A tryptophan on a loop stood out at one end of the binding site on the target, a DUF2390 domain-containing protein from Thioalkalivibrio sp. The rest of the site was mostly helical, a stretch of hydrophobic side chains bordered by arginines, and the starting design was a 67-residue minibinder that laid two helices along it. Nothing here was measured in a laboratory: every structure and every effect on binding came from a computer model.

The target sequence: MSPSPRPPDPEAFWSFAVAAWDRADVRDLLLRWQEQHGIDVIFLLFACWLPQALPPAHWTALESAATDWNTTVTRRIRALRRRVRTIDWPQGYEAALGLELASERIEATWLARATGTAEDPIRRPDLDQRIGCLFGQLPPAERTAFLAAIRPRP

The starting design: DDDDDDPDDIKDIEKEIDDLIKRLQRIYEPFVKSRDSDDDDDDDDVLISLLRELIQALLDLYKKAKR

The two are predicted to dock like this:
């Protein structure tokens, strides 16, 4: 029998998300998607990272919880950060940026926990299909280019 | 409107911070009250700690905004 299954590791996911964000081409596209399509960047990156299959109902539950957190916490902190920028308060702006990052880390941790332990992990999920299902509002050519950019290297 | 010449920009920021603190306290309160459960307590402790840190950071920002 295989080793005890483990839930997804939130620190491993967070490291992936930080690494993706450190790449300017990836970051610029994510920011554009966030602004133009209202994309929850943390949930998108989680769907790209998660190395296991989930039933559609489980994805729906994760998306619903991520949307609730994003719309009631993270987006409001982001709006706060933007408001603070307009009043020339650099220390407040840096604090608000830190708050936004912290709210995203809470979402990342929660997604990993809410996913739970996989019984049959899949080493390489079909990301084109997964992302097409979850983020069908995004232009297909941009999705394809994004997935090529973020594919992990063995 | 964002063209409002804004002695009230600070009040808008204070209102947003206050609303966020209230939302986060409503999330935080069930975790604190469920501490008599023994299953997966270390996982709950991590989320409680992250939520507490976020609430404290918002309170600190609120104090700075009131200056």
């Amino acid at each position: 029998m295989s080793p005890s299954p483990r839930p997804p590791d939130p620190e491993a996911f967070w490291s992936f998300a930080v690494a993706a964000w450190d790449r300017a081409d990836v970051r610029d596209l994510l920011l554009r998607w966030q602004e133009q399509h209202g994309i929850d960047v943390i949930f998108l990156l989680f769907a790209c990272w998660l190395p296991q299959a989930l039933p559609p109902a489980h994805w729906t539950a994760l998306e619903s919880a991520a949307t609730d957190w994003n719309t009631t916490v993270t987006r409001r902190i982001r709006a706060l950060r933007r408001r603070v920028r307009t009043i020339d308060w650099p220390q407040g702006y840096e604090a608000a940026l830190g708050l936004e990052l912290a709210s995203e880390r809470i979402e990342a941790t929660w997604l990993a926990r809410a996913t739970g332990t996989a019984e049959d992990p899949i080493r390489r999920p079909d990301l084109d299909q997964r992302i097409g299902c979850l983020f069908g509002q995004l232009p297909p050519a941009e999705r394809t280019a994004f997935l090529a950019a973020i594919r992990p290297r063995p | 409107d964002d063209d409002d010449d804004d002695p009230d920009d600070i009040k808008d920021i204070e209102k947003e911070i206050d609303d966020l603190i209230k939302r986060l306290q409503r999330i935080y309160e069930p975790f604190v009250k469920s501490r008599d459960s023994d299953d997966d307590d270390d996982d709950d402790d991590v989320l409680i700690s992250l939520l507490r840190e976020l609430i404290q950071a918002l309170l600190d920002l609120y104090k700075k905004a009131k200056r």

Each variant was built on the best design so far, called the template, and compared with it. The starting design served as the first template.

The first variant combined D6Y, L24I, L47Q and L61F. The binder's D6, on a loop, had no lasting contact, while L24 in helix 1 lay against the target's W69 and V73. In helix 2, L47 met target T109, W110 and R113, and L61 met W89 and G92. This variant was predicted to bind less avidly than the template and was set aside. The model could not place it reliably, and with three interface leucines changed together, no single edit could be blamed.

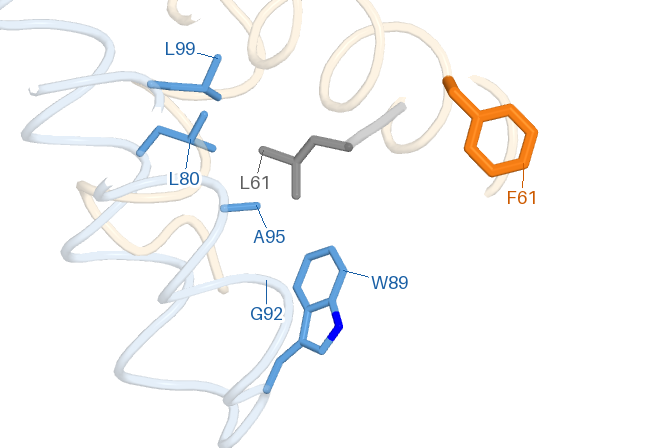
L61F, overlaid on the earlier pose near W89, G92 and L99, with the old side chain gray, the new one orange and target residues blue. These views use one predicted model apiece and draw its polar contacts as dashes; the text goes by what most predictions agree on, which may be fewer bonds.

D9V replaced a helix 1 aspartate that formed a salt bridge with the target's R83 and rested against I87. Placed in the template, it left predicted binding about where it was, and it was not kept. Valine held the I87 contact but gave up the salt bridge, and binder D43 no longer leaned on R113. The bridge seemed dispensable, perhaps because binder D12 also paired with R83.

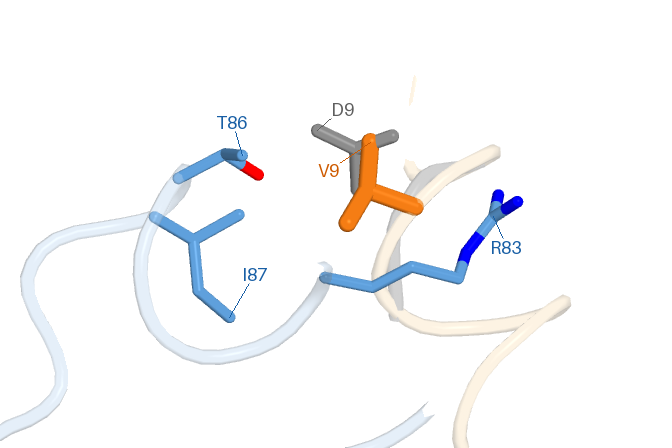
D9V beside the target's R83, T86 and I87.

Next came D9A, D19E, D43N and L61I. The binder's D9, D19 and D43 had paired with target R83, R76 and R113 respectively, and L61 had touched W89 and G92. Grafting these edits onto the template loosened its modelled grip, so they were dropped. No dependable pose emerged. Removing two acids that faced arginines may have mattered, but so may the branched isoleucine at 61.

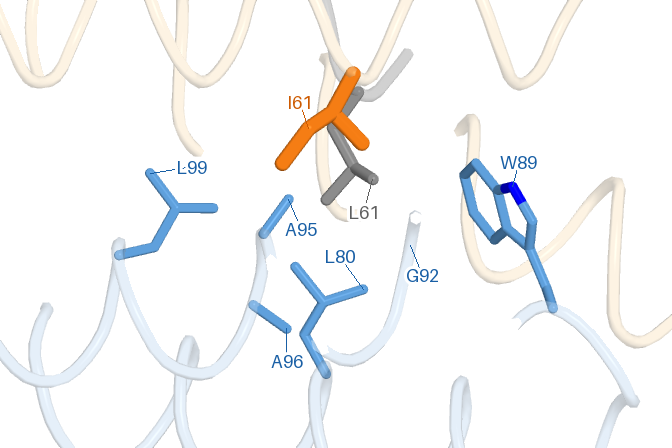
L61I among the target's L80, W89, G92 and L99.

L20M changed a leucine in the middle of helix 1 that sat against the target's R76 and I77. In this variant, the computed bond with the target was weaker than in the template, which stayed in place. The new contacts could not be established. Methionine is also hydrophobic, but longer and more flexible, which suggested that the position depended on leucine's shape.

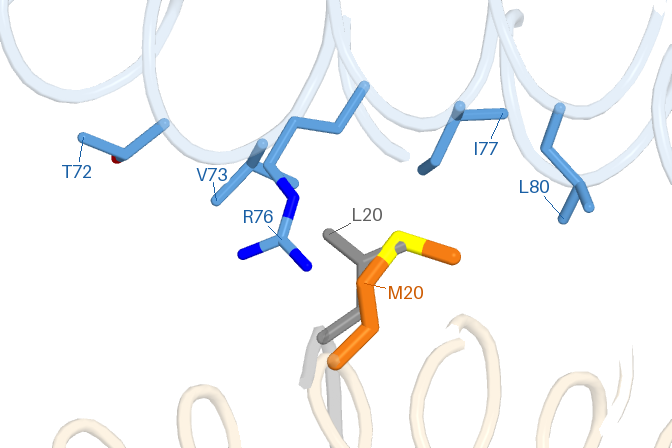
L20M near the target's V73, R76 and I77.

L47S put a small polar residue in place of the helix 2 leucine that touched target T109, W110 and R113. By the model's estimate, the variant bound less strongly, and it was discarded. Its position on the target was uncertain. Serine probably could not cover the nonpolar surface that leucine had reached, including the ring of W110.

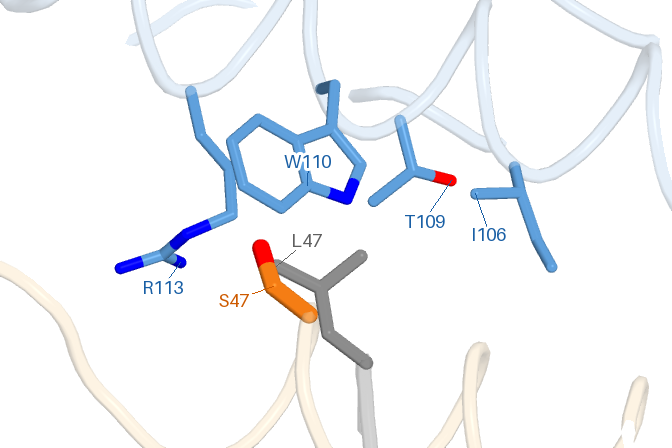
L47S facing the target's I106, T109, W110 and R113.

Another variant carried I10L, L24F, L54G and K64I. The binder's I10 only grazed target I87, whereas L24 contacted W69 and V73, L54 contacted L99, S103 and I106, and K64 lay along W89. It was expected to bind less avidly than the template and went no further. No clear arrangement was found. Glycine at 54 was a plausible cause, since it removes a hydrophobic side chain and destabilizes helices, but it was not tested alone.

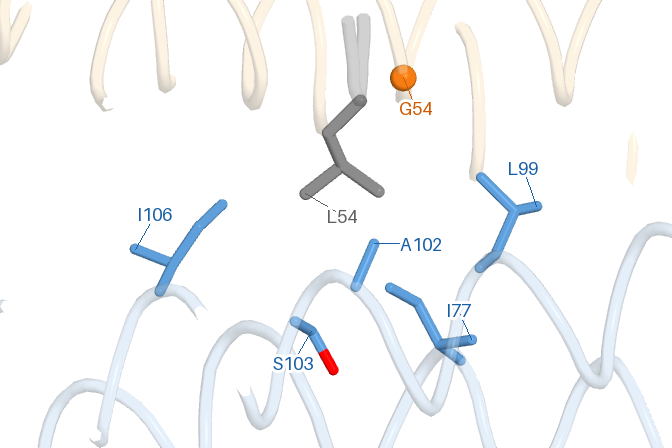
L54G, overlaid on the earlier pose, with the target's L99, S103 and I106.

K64A shortened the lysine near the end of helix 2 that lay along the target's W89. When placed in the template, it shifted predicted binding favorably, and this variant became the new template. Alanine still touched W89, and binder R23 gained a contact with R76. The tryptophan apparently needed only a small nonpolar neighbor here. Alanine also suits a helix and has no flexible charged chain to immobilize, either of which may have helped.

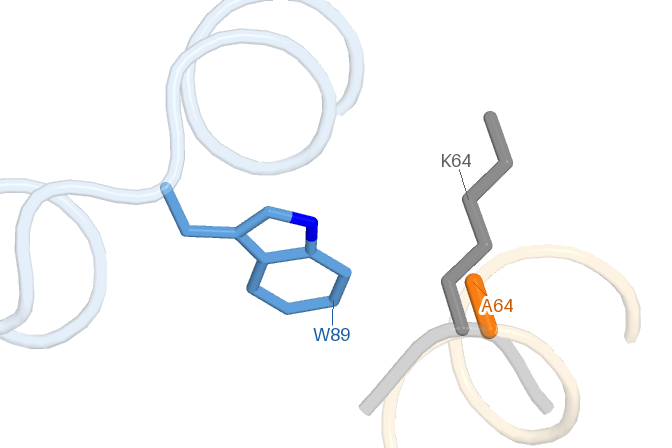
K64A next to the target's W89.

L47F introduced an aromatic ring at a binder leucine that, in this template, rested mainly on the target's T109. Grafting it on greatly loosened the predicted grip, and the leucine was retained. The model offered no trustworthy pose. Taken with the serine result, this suggested a space of limited size, which serine underfilled and phenylalanine crowded.

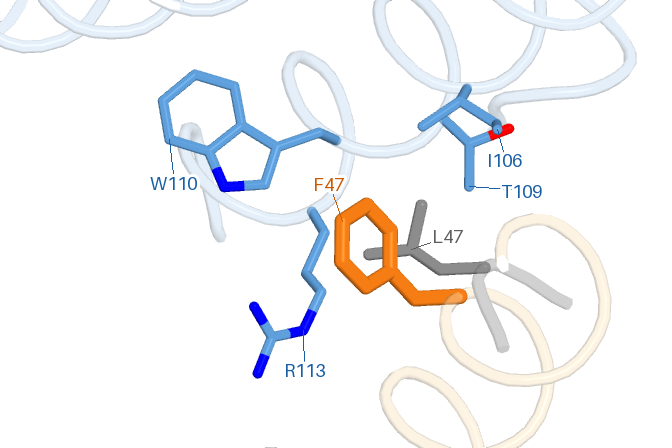
L47F with the target's I106, T109, W110 and R113.

D12A, F31K, D42P and D44L were then made together. In the template, binder D12 and D44 formed salt bridges with target R83 and R113, F31 touched W110, and D42 had no regular partner. The modelled bond was far weaker than the template's, and none of the edits was kept. The complex was too uncertain to inspect. Lost charge pairs, a lysine replacing an aromatic contact and a proline near the start of helix 2 were all possible causes.

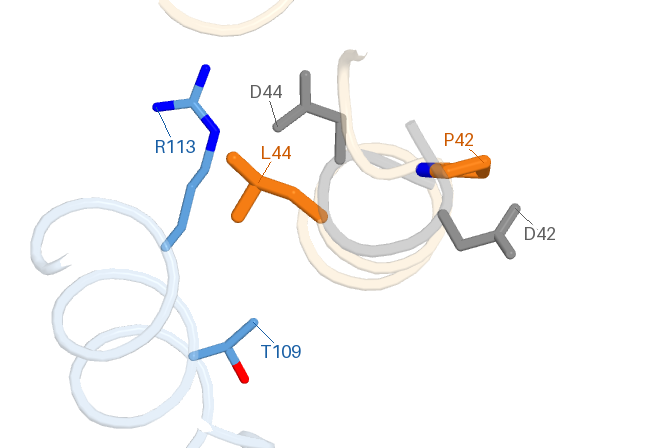
D44L and D42P, overlaid on the earlier pose, near the target's T109 and R113.

The following variant joined L20I, D44W, L54F and L61M. Binder L20 had contacted target R76 and I77, D44 had paired with R113, L54 had nestled among W69, L99, S103 and I106, and L61 had touched W89. It was predicted to bind much less strongly and was abandoned. It could not be positioned with any certainty. Reshaping several leucines at once may have spoiled the fit, even though every replacement was hydrophobic.

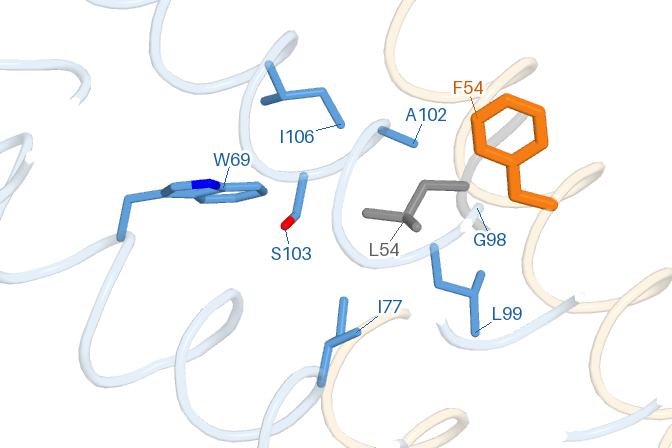
L54F, overlaid on the earlier pose, among the target's W69, I77, L99 and I106.

L20V returned to the binder leucine against target R76 and I77, this time with a shorter side chain. The model had this variant binding less avidly than the template, so L20 stayed. Again the pose was unresolved. Valine has less reach and favors helices less, but since the longer methionine also fell short, the simplest reading was a preference for leucine's particular shape.

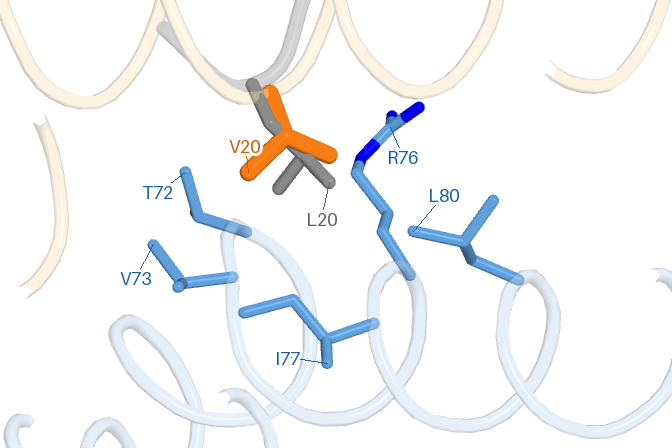
L20V near the target's V73, R76 and I77.

E16G, L51M, A57D and A64L formed the next set. The binder's E16 had a salt bridge with target R76, L51 lay against W69 and I106, A57 brushed L99, and A64 touched W89. Placed in the template, they shifted computed binding unfavorably and were not carried forward. There was no reliable structure to separate their effects. A glycine within helix 1 and a charge beside the hydrophobic L99 were both chemically suspect.

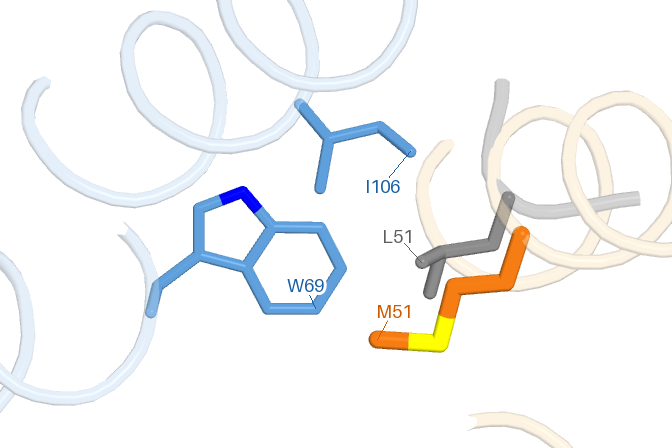
L51M beside the target's W69 and I106.

L50R exchanged a helix 2 leucine, in contact with the target's I106 and T109, for arginine. Grafting it onto the template greatly improved the predicted grip, and the variant became the template. R50 formed a salt bridge with target E11 and a hydrogen bond with T109, while lying against R105 and I106. Binder L54 also gained a contact with I77. Arginine's long stem probably preserved some of leucine's nonpolar contact while its tip reached polar partners, a gain that seemed to outweigh the nearby positive charge of R105.

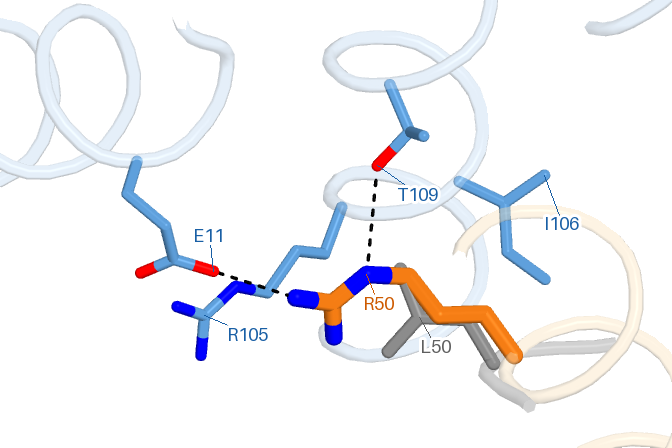
L50R with the target's E11, R105, I106 and T109.

D9V was then tried again, alongside L24V, D44K and V46L. Binder D9 and D44 had salt bridges with target R83 and R113, L24 touched W69 and V73, and V46 only skimmed T109. In this variant the modelled bond was stronger than in the template, and all four edits were carried forward.

V9 made only light contact with R83, T86 and I87, and V24 kept V73 but lost W69. K44 lay against R113, which now paired with binder D41, and L54 lost its contact with I77. L46 reached both P10 and T109. That added hydrophobic contact was an attractive explanation, but the credit belonged to the set. Only D9V had been tried alone, with little effect in an earlier template.

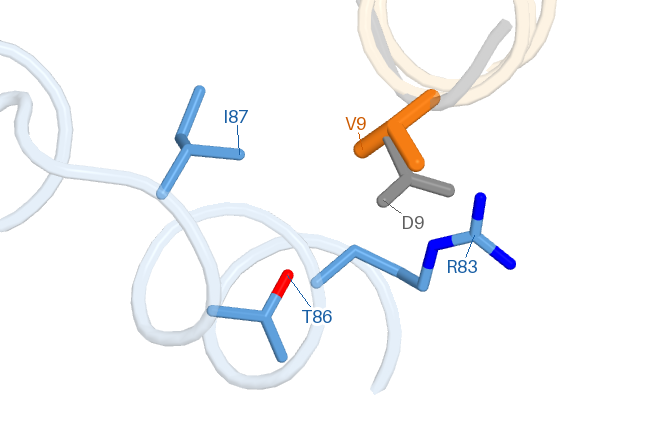
D9V near the target's R83, T86 and I87.

D3L, I13L, I27L and L47I altered one loop residue and made three swaps between leucine and isoleucine. Binder D3 had no stable contact, I13 sat among target L80, R83, V84 and I87, I27 met W69 and W110, and L47 met T109 and W110. The variant was expected to bind far less strongly, and the template was unchanged. No convincing pose was obtained. The swaps preserve volume but move a branch point, so one or more of these positions may have been sensitive to shape.

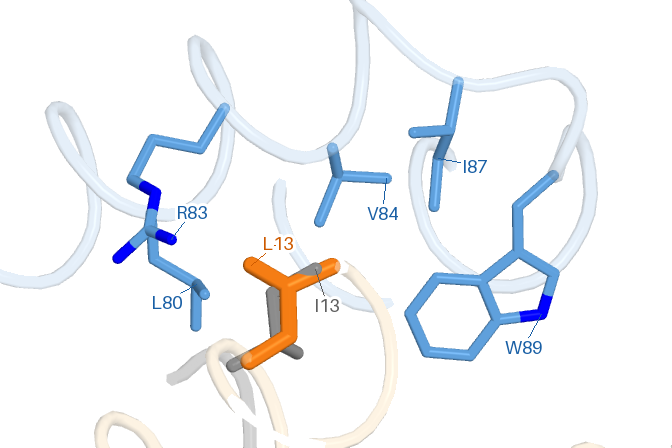
I13L among the target's L80, R83, V84 and I87.

D3E, D41K, K44A and L58H came next. While D3 made no lasting contact, binder D41 paired with target R113, K44 leaned on the same arginine, and L58 touched L99. This variant was predicted to bind much less avidly than the template and was set aside. Its placement remained unclear. Reversing the charge opposite R113 could have caused repulsion, and histidine could have been too polar for L99, but neither edit was isolated.

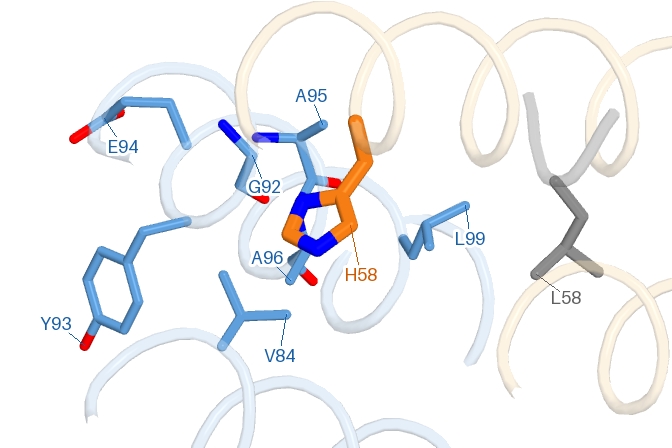
L58H, overlaid on the earlier pose, near the target's V84, A95 and L99.

D19S changed a helix 1 aspartate that had paired with the target's R76 in the starting design but had no steady partner in this template. The edit left computed binding essentially where it was and was not adopted. Serine formed a hydrogen bond with R76, and binder E16 gained a contact with L80, while L20 lost V73 and R23 lost R76. These small gains and losses may have cancelled out.

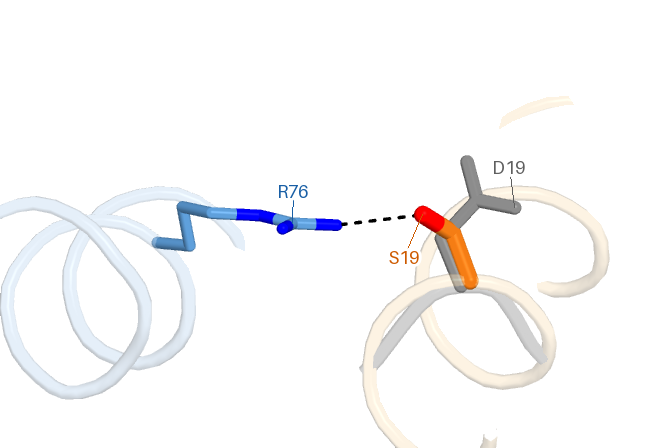
D19S beside the target's R76.

D2I placed a hydrophobic residue in the binder's acidic N-terminal tail, where the aspartate had no persistent contact with the target. Grafting it onto the template left the predicted grip about the same, so it was not retained. Isoleucine found no steady partner either, presumably because this position lay away from the interface.

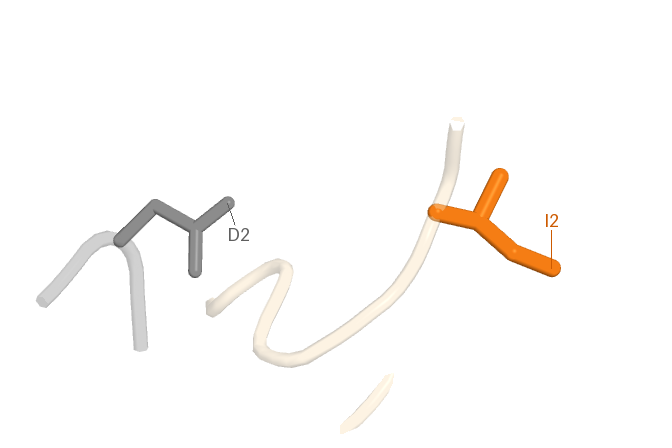
D2I, with the old binder overlaid on the new pose and no target residue close enough to be drawn.

The best design overall therefore carried D9V, L24V, D44K, V46L, L50R and K64A. It was predicted to bind far better than the starting design, and the model placed it on the target with confidence.

Its sequence: DDDDDDPDVIKDIEKEIDDLIKRVQRIYEPFVKSRDSDDDDDDKDLLISRLRELIQALLDLYKAAKR

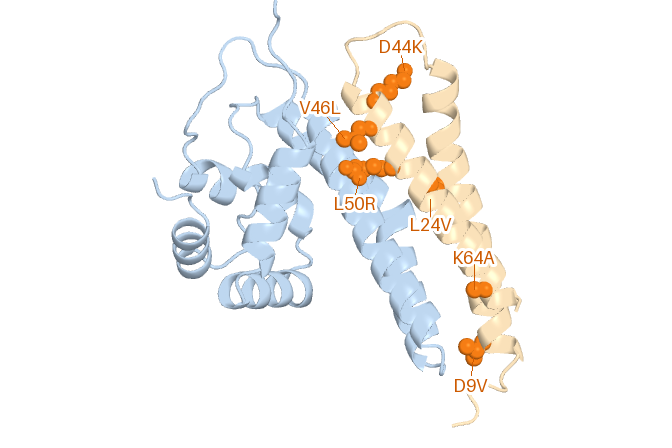
The final complex, with the target pale blue, the binder pale orange and the side chains that differ from the start as orange spheres.

For this target, the predictions favored a closely fitted hydrophobic face spread over both binder helices. In helix 1, I13 and I17 covered the area around target L80, L20 met V73, R76 and I77, and I27 and F31 reached W110. In helix 2, L47 met T109 and W110, while L51, L54 and L58 covered W69, I106 and L99. The evidence for leucine was clearest at 20 and 47, where every single replacement lowered predicted binding. Support for the other positions came from contacts and combined edits, and was less direct.

At the edges, the predictions favored arginine at binder position 50, able to reach target E11 and T109, and a small alanine at 64, which joined L61 and A65 against W89. Leucine at 46 and valine at 24 were favored as part of a group. Acids at 12 and 41 paired with target R83 and R113, yet not every salt bridge was needed, since those from 9 and 44 were given up in a variant with better predicted binding. Single edits at 2, 9 and 19 made little difference. The changes to avoid were resizing the leucines at 20 and 47 and, more tentatively, reshaping several core side chains at once, putting glycine or proline into the helices, or bringing polar groups against L99.